# Side-chain replacements in a minibinder against a molybdopterin synthase sulfur carrier subunit

A tyrosine on the last strand, just before a short hydrophobic tail, is the landmark of this binding site. The target is the molybdopterin synthase sulfur carrier subunit from unclassified Chloroflexota, and the binder is a helical protein of 94 residues. All complexes are models, and all outcomes are predictions drawn from them, not measurements.

Target sequence: MNIEIAIPPFLQPLTGNVKQLSVSGGTVSACLDDLVKRYPGLKERLFGRDGQLPKGINVFINGKNVYPDGLSGPVHVGDKIHISYVVLGG

Starting binder sequence: SLLEELLEEFKENMSEEELREYVLENKNSPEFKKAVELIDNGEEEKIFDVVDPEAYEFFKREMQELYGLSDEEVKEMFLEYAIKEVRFFREVLQ

This is the structural model for those sequences.
């Protein structure tokens, strides 16, 4: 199932300069895995060796922040994921 | 500029209601509250001291990759962003 994911501006050069992509997955984490599988340069930037997102990076589904405890949560048709950098609140 | 684009992405990806709800959930975090206090007291440059140093290090690496900034330049850019972020979130609540 195709889910839209919005890419923060500083990572868009690694996705061919597109702001929004279609990914597949039944959970938020599966959608992130599909994203980095399709764009391997993102894997080093977003997950490092320990598989955790960098400090300040947050993941939202339909406007709700789900990092870190909600990444196994389900996604449904029409859901939108976005990745954002927040320095004071994340 | 990139800093303005980072803040504009919230408006592009969230409704006004979603963004307000996010800010309301986060306005009481210790770092945000301290940053607001510093701005209100005219001590904005001290915001750098209340952010997570690992968040700064991520920002630094990404901005130096994109723009080739000196360490001093990226520190100033980060402070500018942190101040803009606080002001943006406060405007959301008005």
């Amino acid at each position: 199932m195709n889910i839209e994911i919005a890419i923060p501006p500083f990572l868009q050069p690694l996705t061919g300069n597109v702001k929004q992509l279609s990914v597949s997955g039944g959970t938020v984490s599966a959608c992130l895995d599909d994203l980095v599988k399709r764009y391997p340069g993102l894997k080093e930037r977003l997950f490092g060796r320990d598989g955790q997102l960098p400090k300040g990076i947050n993941v939202f589904i339909n406007g709700k922040n789900v990092y870190p405890d909600g990444l196994s949560g389900p996604v449904h048709v029409g859901d939108k994921i976005h990745i954002s950098y927040v320095v004071l609140g994340g | 500029s990139l800093l303005e684009e980072l803040l504009e992405e919230f408006k592009e990806n969230m409704s006004e209601e979603e963004l307000r709800e996010y800010v309301l959930e986060n306005k009481n975090s210790p770092e945000f509250k301290k940053a607001v206090e510093l701005i209100d007291n005219g001590e904005e440059e001290k915001i750098f001291d209340v952010v997570d140093p690992e968040a700064y290090e991520f920002f630094k690496r990404e901005m130096q990759e994109l723009y080739g900034l000196s360490d001093e330049e990226v520190k100033e850019m980060f402070l500018e962003y942190a101040i803009k972020e606080v002001r943006f979130f406060r405007e959301v609540l008005q």

Initially, binder helix 1 lies across target Pro9 and Ser84, and helix 2 meets target Phe60. Helix 5 covers target Phe10 and the landmark Tyr85, while helix 6 follows the tail. Each candidate is made from the running best and compared with it. Replacements always refer to the binder.

## The patch around target Pro9 and Phe10

Candidate 1 combines p.Leu66Tyr in helix 5 with p.Phe89Val in helix 6, and the modelled interface deteriorates. Position 66 moves from target Phe10 to Pro13, and the small valine no longer reaches target Val86. New hydrogen bonds to the tail apparently do not offset the lost hydrophobic packing.

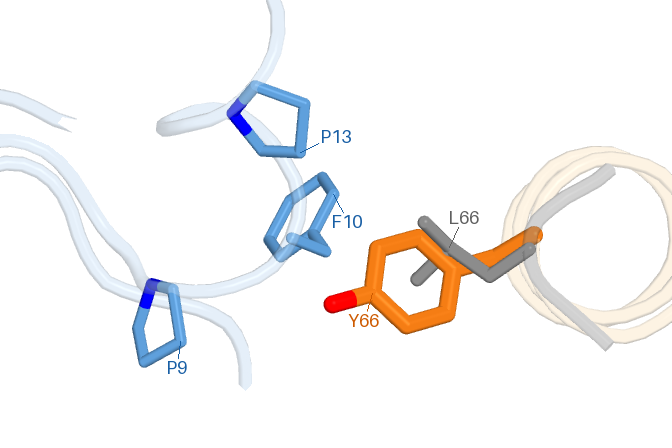
The p.Leu66Tyr replacement beside target Pro9, Phe10 and Pro13, with the old side chain gray, the new one orange and target residues blue. Only one of the repeated predictions is pictured each time, with dashes for its possible hydrogen bonds; a bond that most other predictions lack is treated as absent in the text.

With p.Glu9Lys in helix 1 and p.Leu66Val, candidate 2 is a far poorer predicted binder. Glu9 hydrogen-bonds to target Ser84, whereas lysine rests on target Pro9, which earlier residues of helix 1 release. Valine trades target Phe10 for Pro13. Either disturbance could be responsible.

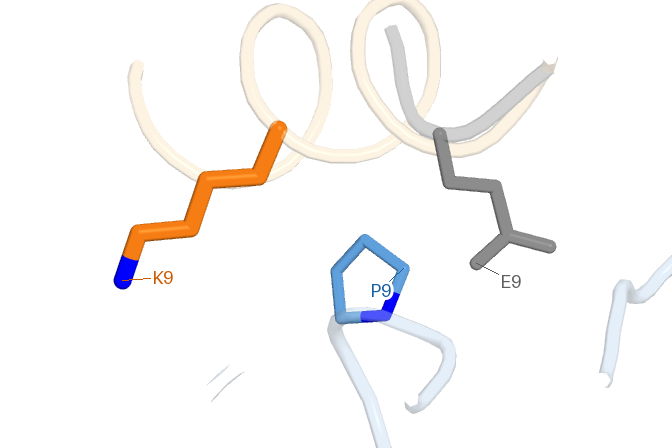
The p.Glu9Lys replacement near target Pro9, with the old binder laid onto the new pose.

## The target's tail and adjoining strands

Candidate 3 carries p.Glu18Met in helix 2 and p.Ser29Arg in the following loop, and is predicted to boost binding. Methionine keeps the contact with target Gly63 and adds Asn62, while arginine reaches target Gly89, where serine had no steady partner. Binder Tyr22 and Asn26 gain hydrogen bonds to the target Gly90 backbone. Long, flexible side chains may suit these exposed glycines. Both replacements enter the running best.

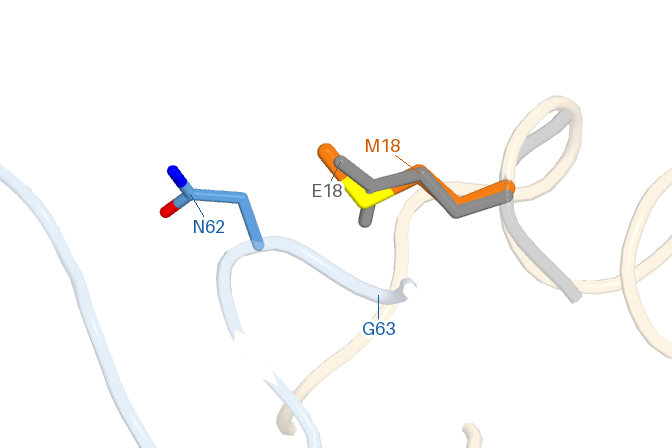
The p.Glu18Met replacement beside target Asn62 and Gly63.

Pairing p.Glu31Arg in helix 3 with p.Glu85Asp in helix 6 makes candidate 4 strongly disfavored by the calculation. Position 31 still touches target Leu88. Glu85, however, hydrogen-bonds to the backbone of target Val87, Leu88 and Gly89, while aspartate only grazes Val87, and the binder shifts. The same charge on a chain one carbon shorter seems insufficient.

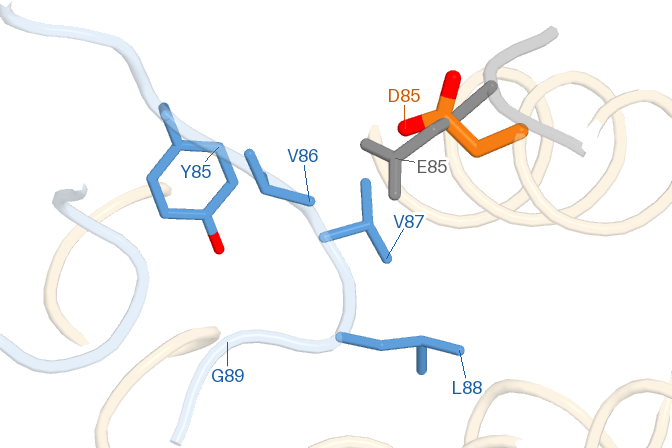
The p.Glu85Asp replacement along target Tyr85 to Gly89.

In candidate 5, p.Phe10Leu in helix 1 and p.Tyr56Ile in helix 5 are together expected to hurt. Binder Phe10 spans target Phe60, Ser84 and Val86, but the smaller leucine retains only Val86. Position 56 also loses its faint contact with target Tyr85. The broad ring probably covers these strands better.

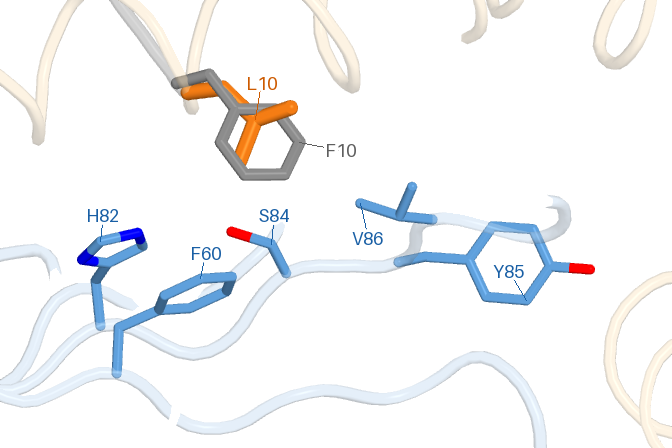
The p.Phe10Leu replacement near target Phe60, Ser84 and Val86.

Candidate 6 joins p.Asn13Ile in helix 1 to p.Tyr56Ile, and the modelled interface deteriorates sharply. Isoleucine 13 keeps target His82 and adds Phe60, but binder Met14 loses His82 and Met18 loses target Asn62. Position 56 again leaves target Tyr85. The branched side chain at 13 may unsettle its neighbors, though the contacts hardly explain so large a decline.

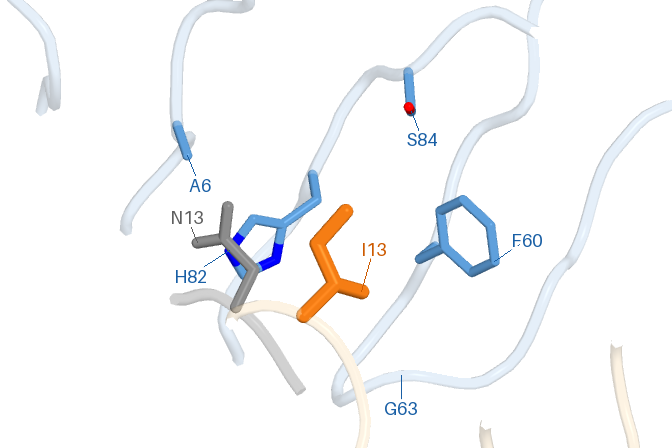
The p.Asn13Ile replacement near target Phe60 and His82.

Candidate 7, with p.Phe32Leu in helix 3 and p.Glu85Asp, is a poorer predicted binder. Position 32 merely brushes target Leu88 before and after. Aspartate again loses the hydrogen bonds to the tail and the binder moves, which points to the shorter acid.

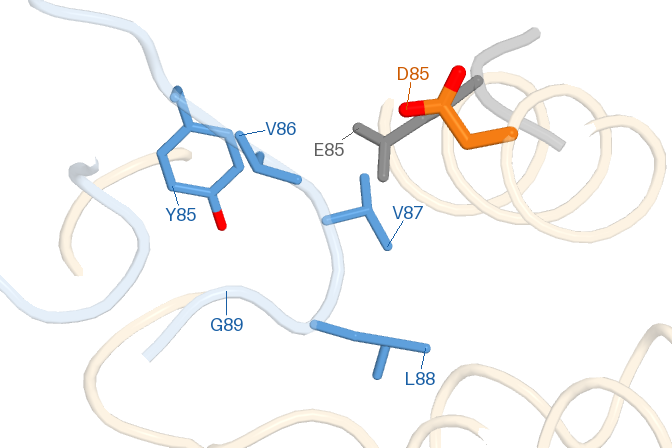
The p.Glu85Asp replacement beside target Val86, Val87 and Leu88.

## The pocket beside target Tyr85

For candidate 8, p.Arg29His and the helix 5 replacement p.Phe58Tyr leave predicted binding about the same. Histidine still meets target Gly89. Tyrosine preserves the ring's packing against target Phe10, Pro54, Ile57 and Tyr85 and adds a hydrogen bond to the target Arg45 backbone, while binder Tyr22 loses its bond to target Gly90. The pocket appears to accept either ring, and the running best stands.

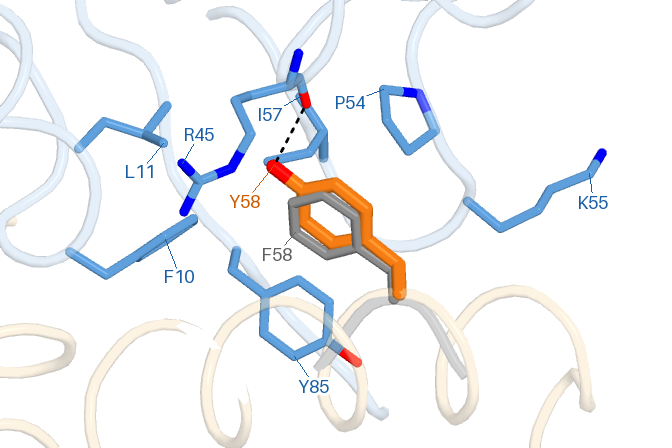
The p.Phe58Tyr replacement among target Phe10, Arg45, Pro54, Ile57 and Tyr85.

Candidate 9 introduces p.Phe58Met and, in helix 6, p.Phe78Ile, and is predicted to diminish binding greatly. Methionine keeps target Pro54, Ile57 and Tyr85 but misses Phe10. Isoleucine still touches target Val87. A flexible chain may fill the pocket less well than a ring, although removing two aromatics could also weaken the binder's core.

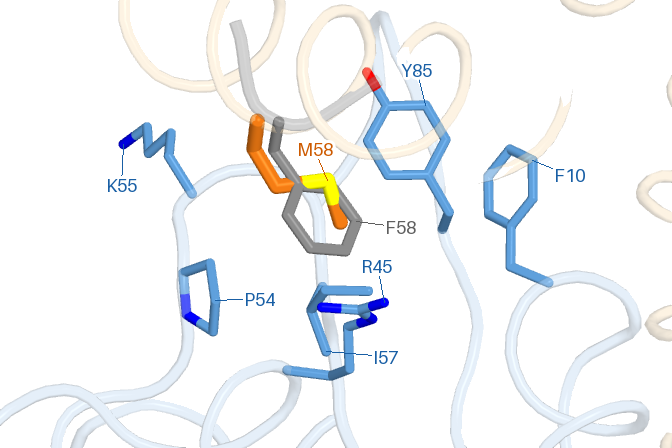
The p.Phe58Met replacement among target Phe10, Pro54, Ile57 and Tyr85.

## Binder helix 1 and the target's first helix

Candidate 10 has p.Leu6Ala in helix 1 and p.Glu21Ser in helix 2, and the modelled interface improves. Leu6 lies against target Pro9 and Phe10, whereas alanine just grazes Pro9. Serine gives up a marginal contact with target Lys64.

The gains lie elsewhere. Binder Leu66 moves from target Phe10 to Leu14, binder Tyr67 hydrogen-bonds to the target Phe10 backbone, and binder Glu12 forms a salt bridge with target Lys19. Less bulk at position 6 plausibly lets helix 5 settle. Both replacements join the running best.

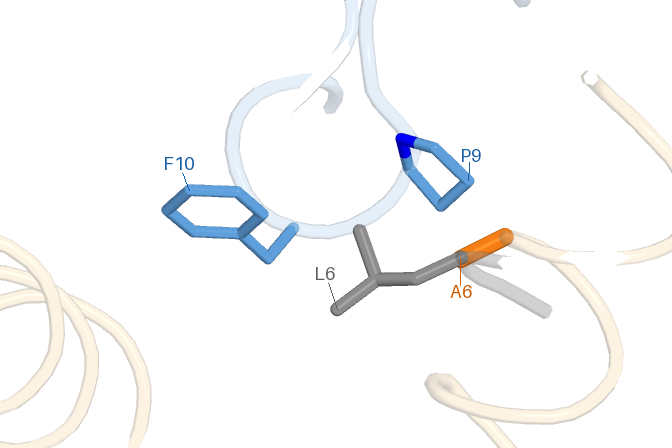
The p.Leu6Ala replacement beside target Pro9 and Phe10.

Candidate 11, combining p.Ala6Leu with p.Phe10Met, is disfavored by the calculation. Leucine regains target Pro9 and Phe10, but binder Leu66 returns to its old place and Tyr67 loses its hold on target Phe10, supporting the idea that position 6 needs to be small. Methionine keeps Val86 but not Phe60 or Ser84 of the target, which may also contribute.

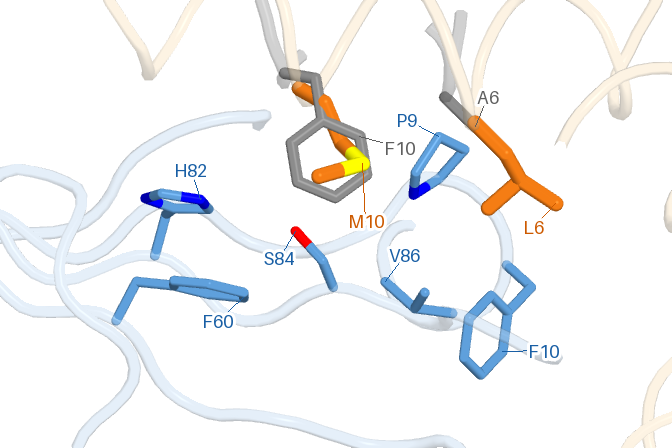
The p.Phe10Met and p.Ala6Leu replacements near target Pro9, Phe10, Phe60 and Val86.

## The tail backbone and flanking surfaces

Together, p.Ala35Arg in helix 3 and p.Glu85Ser make candidate 12 a much poorer predicted binder. Position 35 exchanges packing on target Leu88 for a hydrogen bond to the target Val87 backbone. Serine, probably too short to reach the tail, makes no lasting contact, and the binder is displaced.

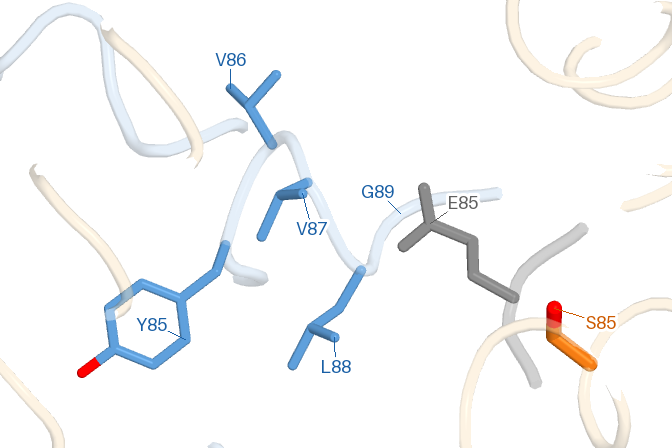
The p.Glu85Ser replacement along target Tyr85 to Gly89.

Candidate 13 pairs p.Phe10Met with p.Glu85Gln and makes little difference to predicted binding, so neither is kept. Methionine only skims target Ser84. Glutamine, as long as glutamate, retains target Val86 and the backbone bond to Val87, though not that to Leu88. Reach may therefore matter more than charge at 85, and the ring at binder position 10 is not indispensable.

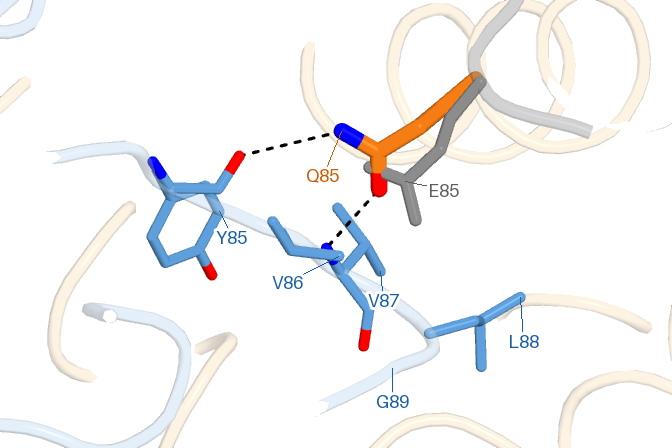
The p.Glu85Gln replacement beside target Val86, Val87 and Leu88.

In candidate 14, p.Glu9Lys and p.Leu66Trp are expected to hurt considerably. Lysine keeps target Pro9 and hydrogen-bonds to target Gln12, but comes near the like charge of target Lys19. Tryptophan extends from target Leu14 to Pro13 and bonds to the target Phe10 backbone. The binder shifts, perhaps through repulsion or excess bulk.

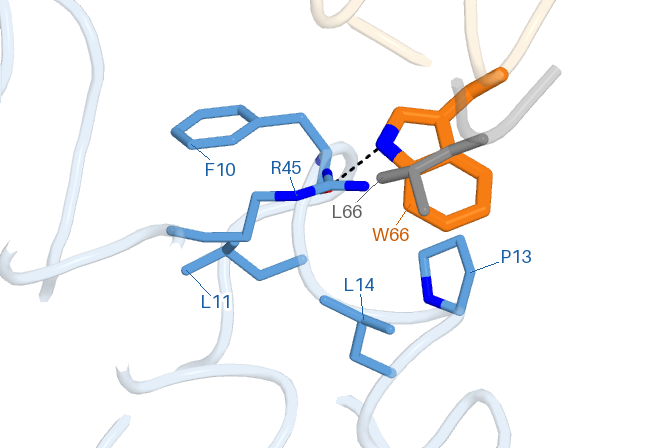
The p.Leu66Trp replacement near target Phe10, Pro13 and Leu14.

With p.Met14Ile, in the loop after helix 1, and p.Glu85Gln, the modelled interface of candidate 15 deteriorates. Isoleucine keeps target Phe60 but exchanges Gly63 and His82 for Ser84, and the binder moves. Glutamine again keeps only the Val87 backbone bond. Since it was tolerated earlier, the branched residue at 14 is the likelier cause.

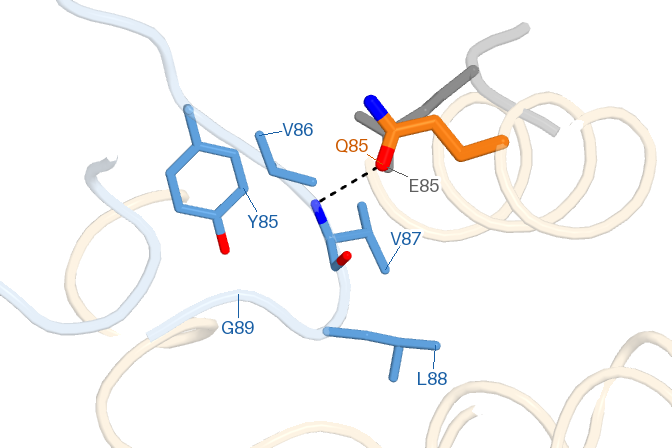
The p.Glu85Gln replacement along target Tyr85 to Gly89.

Candidate 16, carrying p.Glu12Gln in helix 1 and p.Met14Leu, is predicted to diminish binding. Neutral glutamine loses the salt bridge to target Lys19. Leucine leaves target Gly63 and His82 for Ser84 and Val86 as the binder shifts, again suggesting that unbranched methionine fits better.

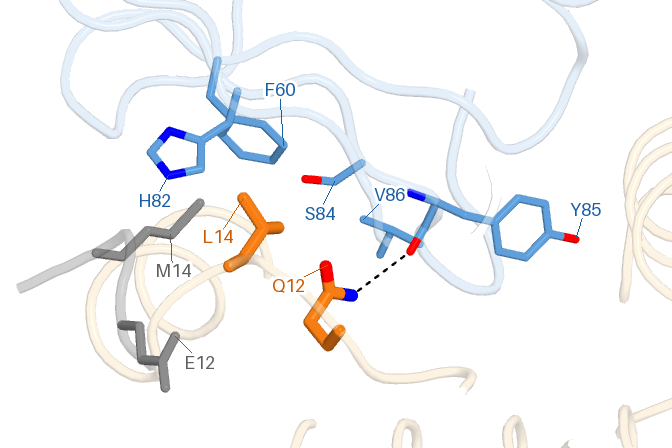
The p.Met14Leu and p.Glu12Gln replacements with target Phe60, His82, Ser84 and Val86, the old binder laid onto the new pose.

Candidate 17 combines p.Leu2Met in helix 1 with p.Glu85Asp and is disfavored by the calculation. Position 2 lets go of target Pro9 and Phe10, and aspartate once more forfeits the tail hydrogen bonds. The accompanying shift occurs with every aspartate at 85, so methionine need not be its cause.

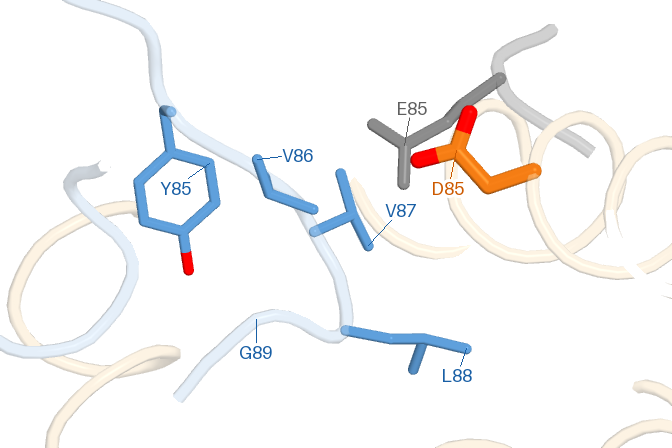
The p.Glu85Asp replacement near target Val87 and Leu88.

## The target face under binder helix 5

With p.Phe58Tyr and p.Leu66Phe, candidate 18 is a far poorer predicted binder. Tyrosine repeats its pocket contacts and its bond to the target Arg45 backbone. Phenylalanine adds target Pro13 to Leu14, but neighboring binder Tyr67 loses target Phe10. Because Tyr58 was tolerated before, crowding by the ring at 66 is the more plausible explanation.

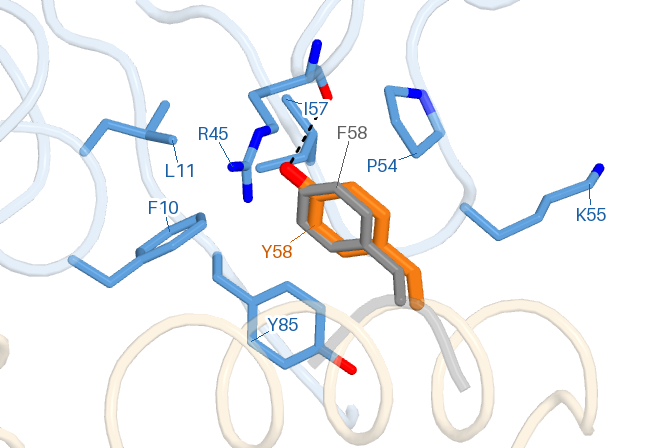
The p.Phe58Tyr replacement among target Phe10, Arg45, Pro54 and Tyr85.

## The complete interface

Candidate 10 is the best overall and a better predicted binder than the start. It carries p.Leu6Ala, p.Glu18Met, p.Glu21Ser and p.Ser29Arg.

Final binder sequence: SLLEEALEEFKENMSEEMLRSYVLENKNRPEFKKAVELIDNGEEEKIFDVVDPEAYEFFKREMQELYGLSDEEVKEMFLEYAIKEVRFFREVLQ

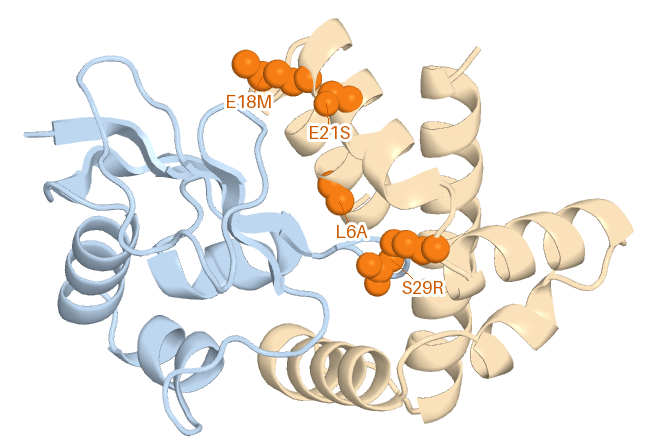
The final complex, with the target pale blue, the binder pale orange and side chains that differ from the start as orange spheres.

Because replacements came in pairs, preferences at single positions are inferences. Along the target's tail, the predictions favor binder Glu85, long enough to accept backbone hydrogen bonds from target Val87 and Leu88, with Tyr22, Asn26 and Arg29 meeting the terminal glycines. The pocket between target Phe10 and Tyr85 suits an aromatic ring at binder position 58. Nearby, a small residue at 6 and leucine at 66 appear to let binder Tyr67 reach target Phe10.

Over the target's strands and the adjoining loop, the models favor binder Phe10, Met14 and Met18, with an acidic Glu12 facing target Lys19. They argue against short side chains at binder position 85, aromatics or valine at 66, branching at 13 or 14, and lysine at 9.